User: How can a small helical binder cover exposed aromatic rings while accommodating the lysines and arginines around them? That is the problem at this site on an HMG box domain-containing protein from Vitrella brassicaformis.

Target: MVKKAGTSAGGSKSNGGGGVKKDPKNPKNAYFHYAASRREELKEMGIKASLINKKMGKEWREMEDEDKKPYIDMAKEDQQRYEREVEASDD

Starting 68-residue minibinder: IMELIRRLTRAIEARDEDAYEYADRLIERIMEMQDTVSPRTYMMLQNTAMYNSMVLAEQDAEAEAAAQ

Co-folded model of the target and the binder:
């Protein structure tokens, strides 16, 4: 029989065991999900920074909604992830 | 980061090709700040960077159309 000693009601100050994480990471929007992966791809191809932004911007502008949908879904999931983590830490 | 946004905005208005480099630097800086600013600030920065990148893309498309 395991007895839980001290459901402590006093929030002792947490010392920590090393969790210094305070806030969840902020969510990215759809364009930033696209840019995060695409920018790395273009850098691996040796494309210079000024041309990277030009190419990504053109591609995103020319994308149909269908092509953007994966990134839009990523942004929705990222926002839901953020909201859940905020609620968990507020408690 | 406000100085970078100001430089980007001015370069866009002047149709200066340096705007693309400023836009890339802005995106990079924003990604580096993902957990050092408030959520409201981070969303505003992302929207600003995206908007400026789209303005540049539209200007480029207009210039290409005029050249044809």
């Amino acid at each position: 029989m395991v007895k839980k000693a001290g459901t402590s009601a006093g929030g002792s100050k947490s010392n920590g065991g090393g969790g210094v994480k305070k806030d969840p990471k902020n969510p990215k929007n759809a364009y930033f999900h696209y840019a995060a992966s695409r920018r790395e791809e273009l850098k691996e191809m040796g494309i210079k920074a000024s041309l990277i932004n030009k190419k990504m911007g053109k591609e995103w502008r020319e994308m149909e909604d269908e092509d953007k949908k994966p990134y839009i879904d990523m942004a929705k999931e990222d926002q839901q992830r953020y909201e859940r983590e905020v609620e968990a830490s507020d408690d | 980061i406000m100085e970078l946004i100001r430089r980007l905005t001015r370069a866009i208005e002047a149709r200066d090709e340096d705007a693309y480099e400023y836009a890339d630097r802005l995106i990079e800086r924003i990604m580096e700040m993902q957990d050092t600013v408030s959520p409201r600030t981070y969303m505003m920065l992302q929207n600003t960077a995206m908007y400026n990148s789209m303005v540049l893309a539209e200007q480029d498309a207009e210039a290409e159309a005029a050249a044809q």

Advisor: Rings generally suit nonpolar neighbors, while charges need polar partners or water. All structures and binding outcomes here are computed predictions, not measurements.

User: True or false: changing the binder's E to S at position 21, D to I at 24, I to Y at 30 and Q to T at 46 would favor binding.

Advisor: False; predicted binding is far worse, with no reliable pose. The starting D24 pairs with target R39, and Q46 hydrogen-bonds to the target backbone at P27 and N29. Losing either may matter.

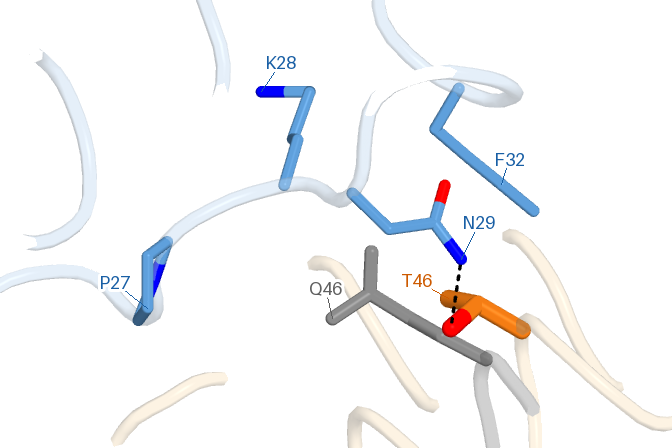
Q to T at position 46 near target P27, K28, N29 and F32, with the old side chain gray, the new orange and target residues blue. The close-ups each come from a single predicted structure, whose polar contacts are dashed; some don't hold up in repeat predictions, and the text doesn't count them.

User: P to Y at position 39, Y to S at 42 and S to T at 53 would impair recognition. True?

Advisor: Not true; predicted recognition stays about steady, and the start remains the running best. Y39 adds contacts with target P27 and Q79, but binder positions 53 and 54 lose target Y31.

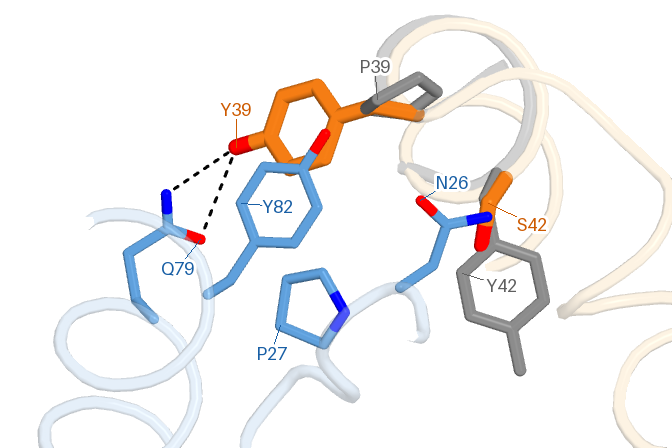
P to Y at position 39 and Y to S at 42, near target N26, P27, Q79 and Y82.

User: Do Y to H at position 20, A to L at 23 and L to Y at 56 undermine the running best?

Advisor: Yes, predicted binding weakens. Y20 lies against target S50 and K54, whereas the smaller histidine reaches only S50. Binder Y56 picks up that lysine, apparently without compensating.

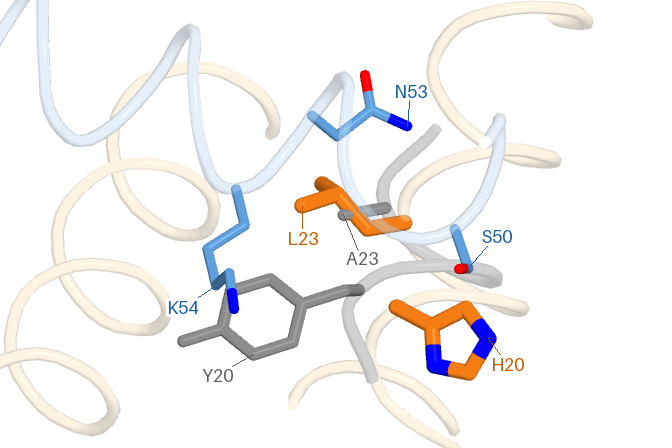
Y to H at position 20 and A to L at 23, near target S50, N53 and K54.

User: True or false: E to R at position 21, A to F at 23 and A to S at 61 would favor binding.

Advisor: False; modelled binding falls sharply. Binder S53 loses its hydrogen bond to target N53, and binder M54 leaves target Y31 and W60. The bulky F23 may shift the fit.

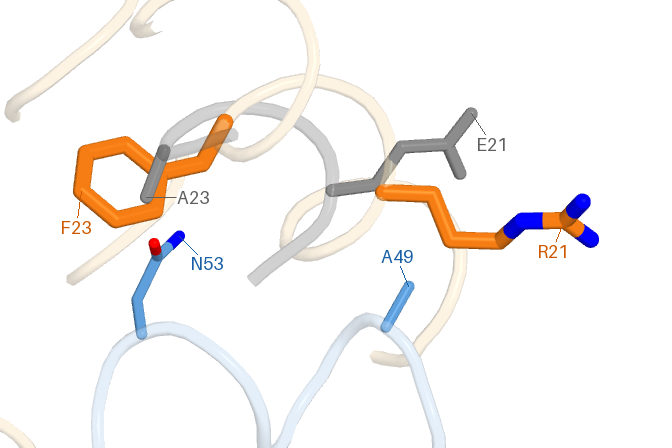
A to F at position 23 and E to R at 21, near target A49 and N53, with the old binder overlaid on the new pose.

User: P to Y at position 39, M to Q at 50 and S to T at 53 would impair recognition. True?

Advisor: Not true; predicted recognition improves, making this the running best. In helix 3, Y39 keeps proline's contact with target Y82, adds P27 and hydrogen-bonds to Q79. Q50 stays against target Y31 while its amide bonds to N29. The earlier neutral mutant also has Y39 and T53, so gaining Q50, keeping Y42 or both likely make the difference.

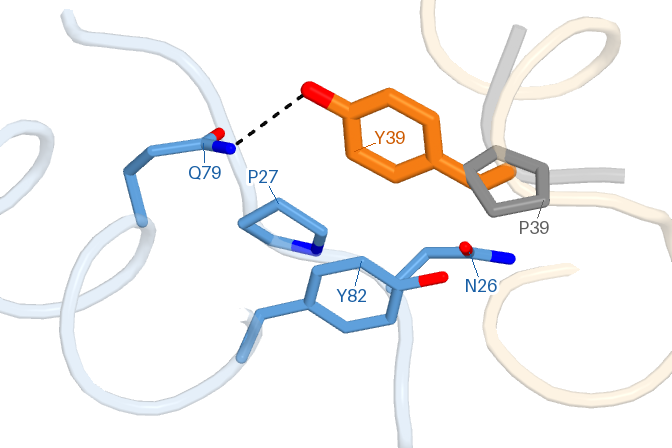
P to Y at position 39, near target N26, P27, Q79 and Y82.

User: Do E to P at position 21, S to N at 38, Y to D at 42 and L to R at 56 undermine the running best?

Advisor: Yes, severely, and no dependable complex is predicted. Proline may distort helix 2, and aspartate removes a ring that rests on target N26.

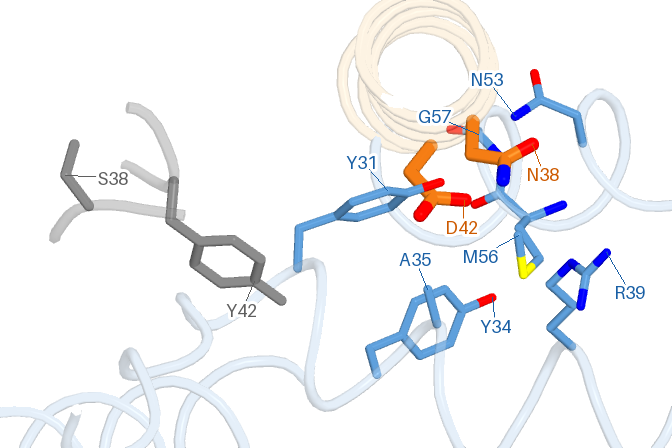
Y to D at position 42 and S to N at 38, overlaid on the earlier pose, with target Y31, R39 and N53.

User: True or false: E to D at position 28, M to F at 31, Y to S at 39 and T to I at 48 would favor binding.

Advisor: False; they are predicted to disfavor it. D28 keeps the salt bridge to target R39 and F31 adds target K28, but S39 cannot reach target P27 or Q79, a plausible cost.

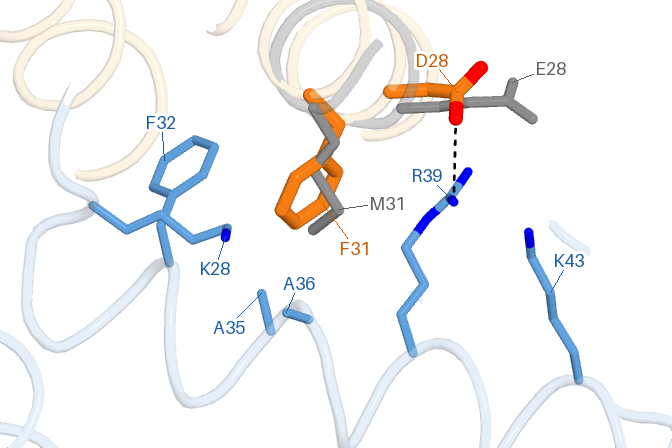
M to F at position 31 and E to D at 28, near target K28, F32, A36 and R39.

User: D to E at position 24, M to L at 31, Y to F at 42 and E to R at 58 would impair recognition. True?

Advisor: Not true; predicted recognition improves, and all four carry forward. In helix 2, the longer E24 still meets target R39 and A49 and now reaches I52, which may help. L31 retains target F32 and A36, F42 retains target N26, and R58 only grazes the target.

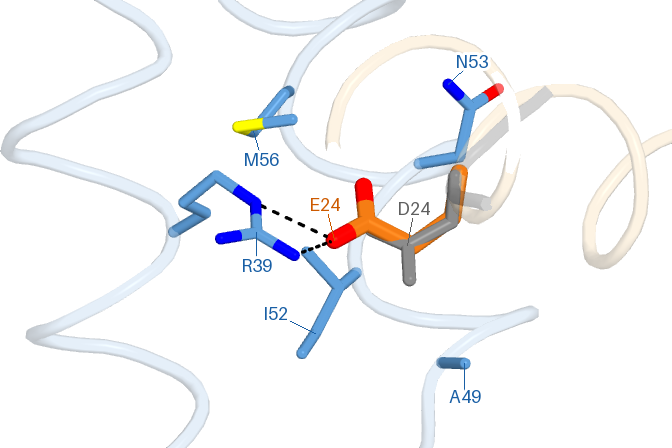
D to E at position 24, near target R39, A49 and I52.

User: Do Y to T at position 20, V to N at 37 and M to W at 43 undermine the running best?

Advisor: Yes, greatly; the prediction finds no convincing placement. Threonine removes the ring lying on target S50 and K54, and tryptophan may crowd target P27.

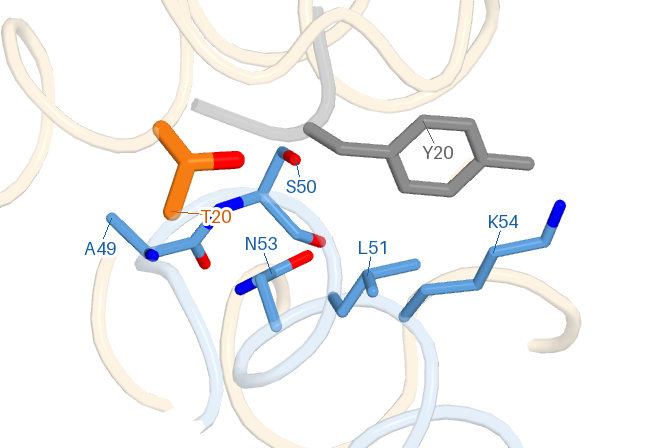
Y to T at position 20, overlaid on the earlier pose, near target S50 and K54.

User: True or false: E to D at position 24, F to S at 42 and Q to M at 50 would favor binding.

Advisor: False; expected binding declines. D24 falls short of target I52, and M50 trades the hydrogen bond to target N29 for contact with W60. S42 still touches target N26, but offers less surface.

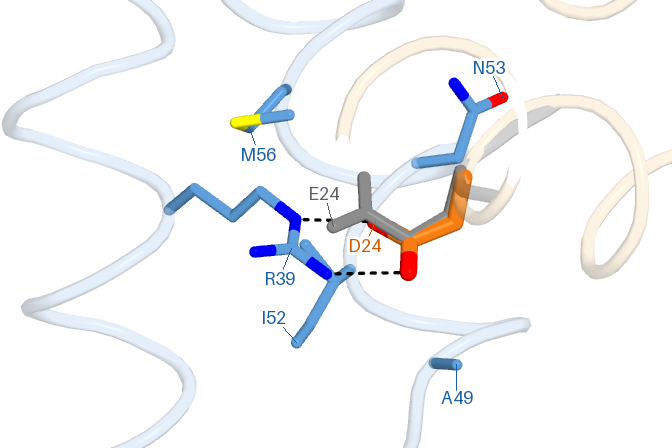
E to D at position 24, near target R39, A49 and I52.

User: E to K at position 21, Q to Y at 46, N to G at 47 and A to G at 57 would impair recognition. True?

Advisor: True; predicted recognition suffers badly and the pose is uncertain. Tyrosine probably cannot reproduce Q46's bonds to the target backbone, and two glycines may loosen helix 3.

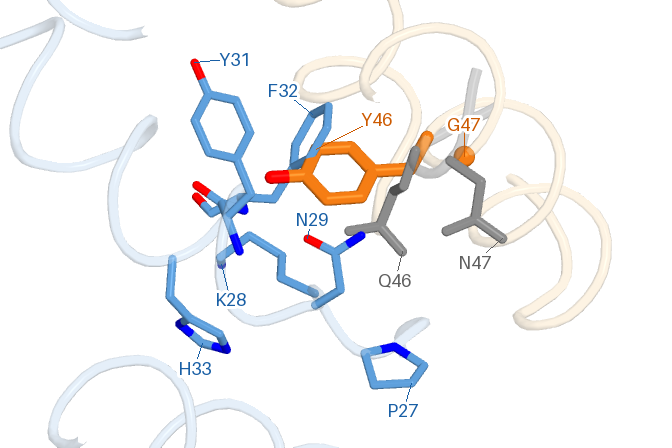
Q to Y at position 46 and N to G at 47, overlaid on the earlier pose, near target P27, N29 and F32.

User: Do E to D at position 24, L to F at 31 and Q to M at 50 undermine the running best?

Advisor: Yes, computed binding weakens. F31 touches more of the target, but the links to target I52 and N29 vanish again. Binder F42 is intact this time, which hints that E24, Q50 or both matter.

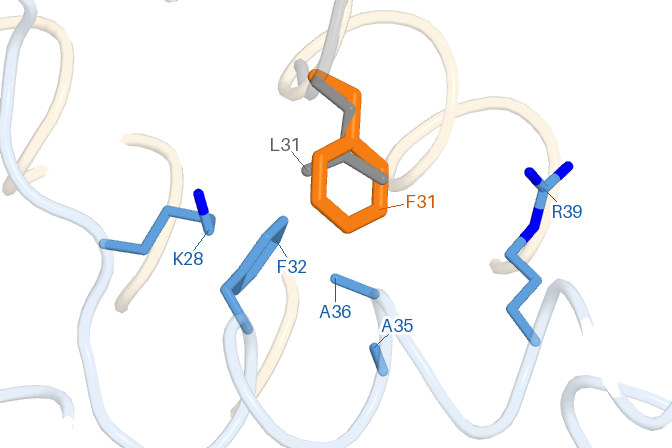
L to F at position 31, near target K28, F32, A35 and A36.

User: True or false: E to R at position 3, N to F at 52 and D to A at 60 would favor binding.

Advisor: True; predicted binding improves, and this mutant becomes the running best. The contacts do not explain it: binder positions 3 and 52 have no lasting target partner, and A60 gives up a salt bridge to target K54.

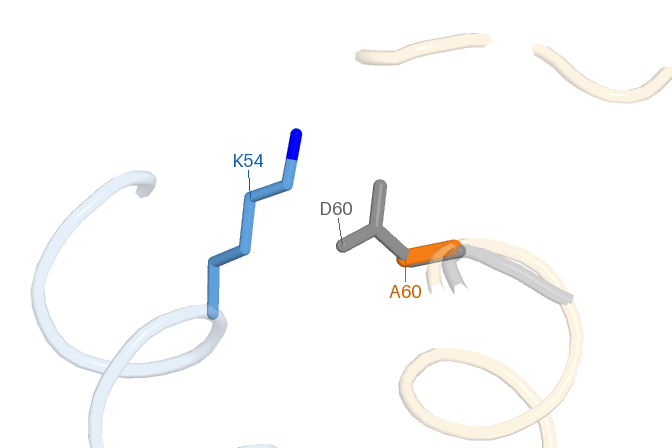
D to A at position 60, near target K54.

User: Y to L at position 39, T to Y at 53 and A to K at 60 would impair recognition. True?

Advisor: True; modelled recognition drops steeply. Hydrogen bonds to target Q79 and N53 disappear. Y53 takes over target G57 and W60, apparently displacing binder M54, while K60 puts a like charge beside target K54.

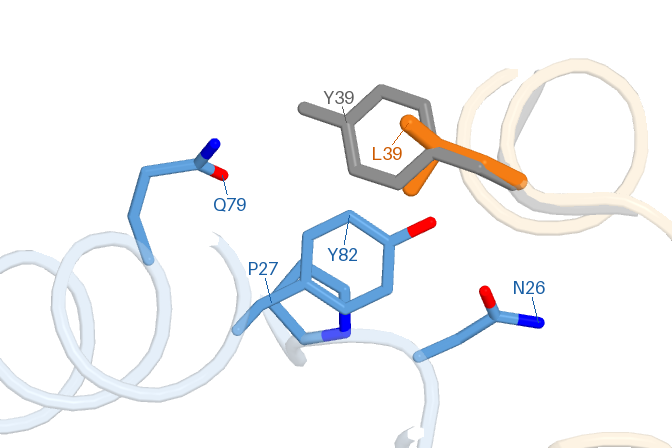
Y to L at position 39, near target P27, Q79 and Y82.

User: Do E to I at position 24, Q to H at 34 and A to L at 57 undermine the running best?

Advisor: Yes, the predicted loss is large. I24 cannot form the salt bridge with target R39, and H34 lacks glutamine's side-chain bond to the backbone of target N26. L57 touches more residues but may wedge the helices apart at target G57.

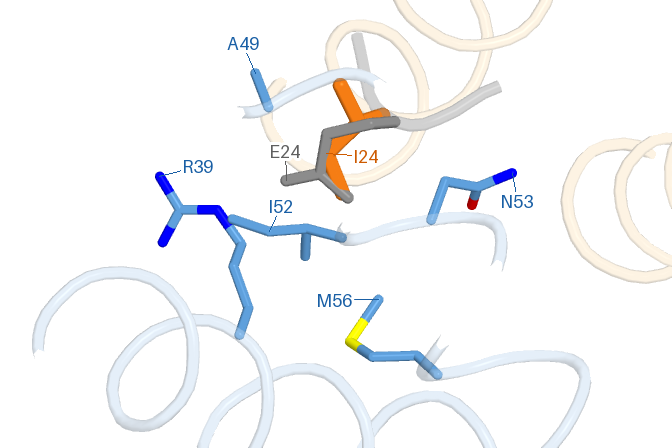
E to I at position 24, near target R39, A49, I52 and N53.

User: True or false: E to K at position 17, E to D at 24 and A to P at 57 would favor binding.

Advisor: False; predicted binding is much worse. Position 17 is peripheral, D24 loses target I52, and P57 loses alanine's contacts with target G57 and R61. Other mutants returning to D24 suffer less, so proline may add damage by bending helix 3.

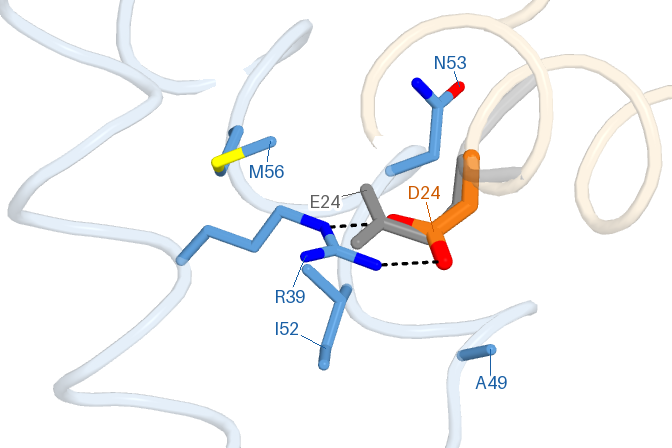
E to D at position 24, near target R39, I52 and N53.

User: Y to P at position 39, F to Y at 42, T to S at 53 and R to E at 58 would impair recognition. True?

Advisor: True; predicted recognition declines. Binder positions 39 and 42 both lose target P27, and the bond to target Q79 goes. A salt bridge from E58 to target R61 apparently cannot compensate.

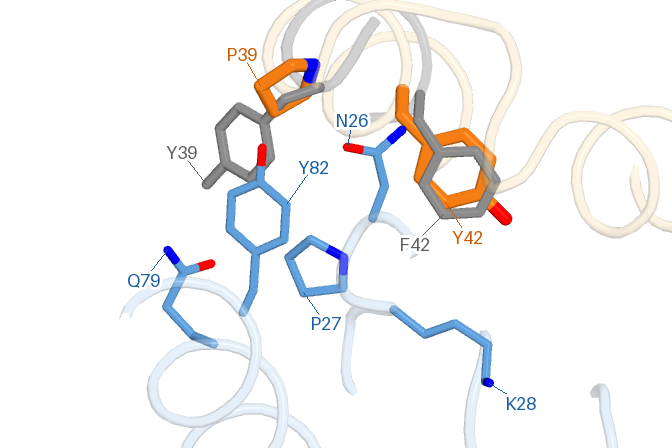
Y to P at position 39 and F to Y at 42, near target N26, P27, Q79 and Y82.

User: Do E to A at position 17, E to N at 21, L to F at 31 and D to Y at 35 undermine the running best?

Advisor: Yes, expected binding falls heavily. F31 now reaches target R39, and binder E28 loses its salt bridge there, perhaps through crowding. Removing three acids near a basic surface may also hurt.

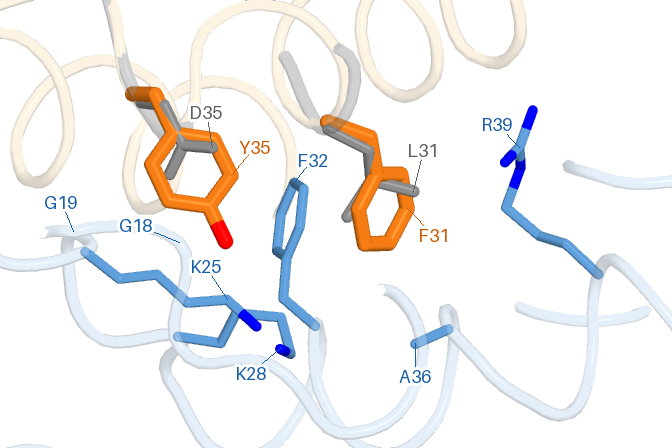
L to F at position 31 and D to Y at 35, near target K25, K28, F32 and R39.

User: Which design is best overall?

Advisor: The mutant that adds R3, F52 and A60 to the inherited E24, L31, Y39, F42, Q50, T53 and R58. Its predicted binding is far better than the start's, with a confidently modelled interface.

Sequence: IMRLIRRLTRAIEARDEDAYEYAERLIERILEMQDTVSYRTFMMLQNTAQYFTMVLARQAAEAEAAAQ

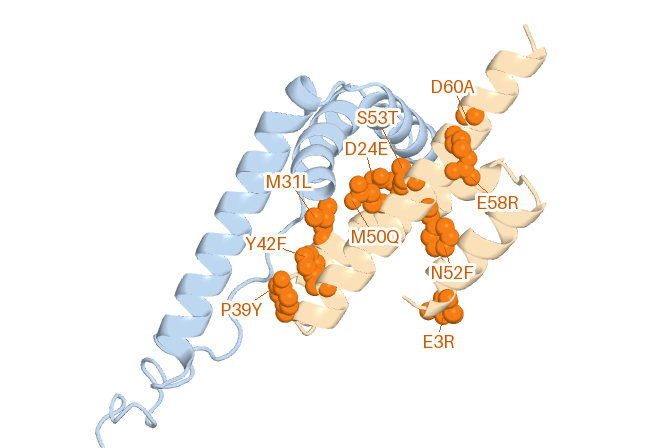
The final complex, with the target pale blue, the binder pale orange and side chains differing from the start as orange spheres.

User: What does this target want from a binder?

Advisor: Because replacements come in groups, individual preferences are inferences. On helix 2, the predictions favor glutamates at 24 and 28 for target R39, a ring at 20 against target S50 and K54, and aliphatic side chains at 27, 30 and 31 around target F32. Glutamines at 34, 46 and 50 supply hydrogen bonds to the target's N26 to N29 loop.

On helix 3, they favor tyrosine at 39 for target P27, Q79 and Y82, phenylalanine at 42 beside that loop, a small hydroxyl-bearing residue at 53 for target N53, methionine at 54 for target W60, and alanine at 57 against target G57. They disfavor mutants with bulk at binder positions 23, 31, 53 or 57, proline or glycine within these helices, or lysine facing target K54.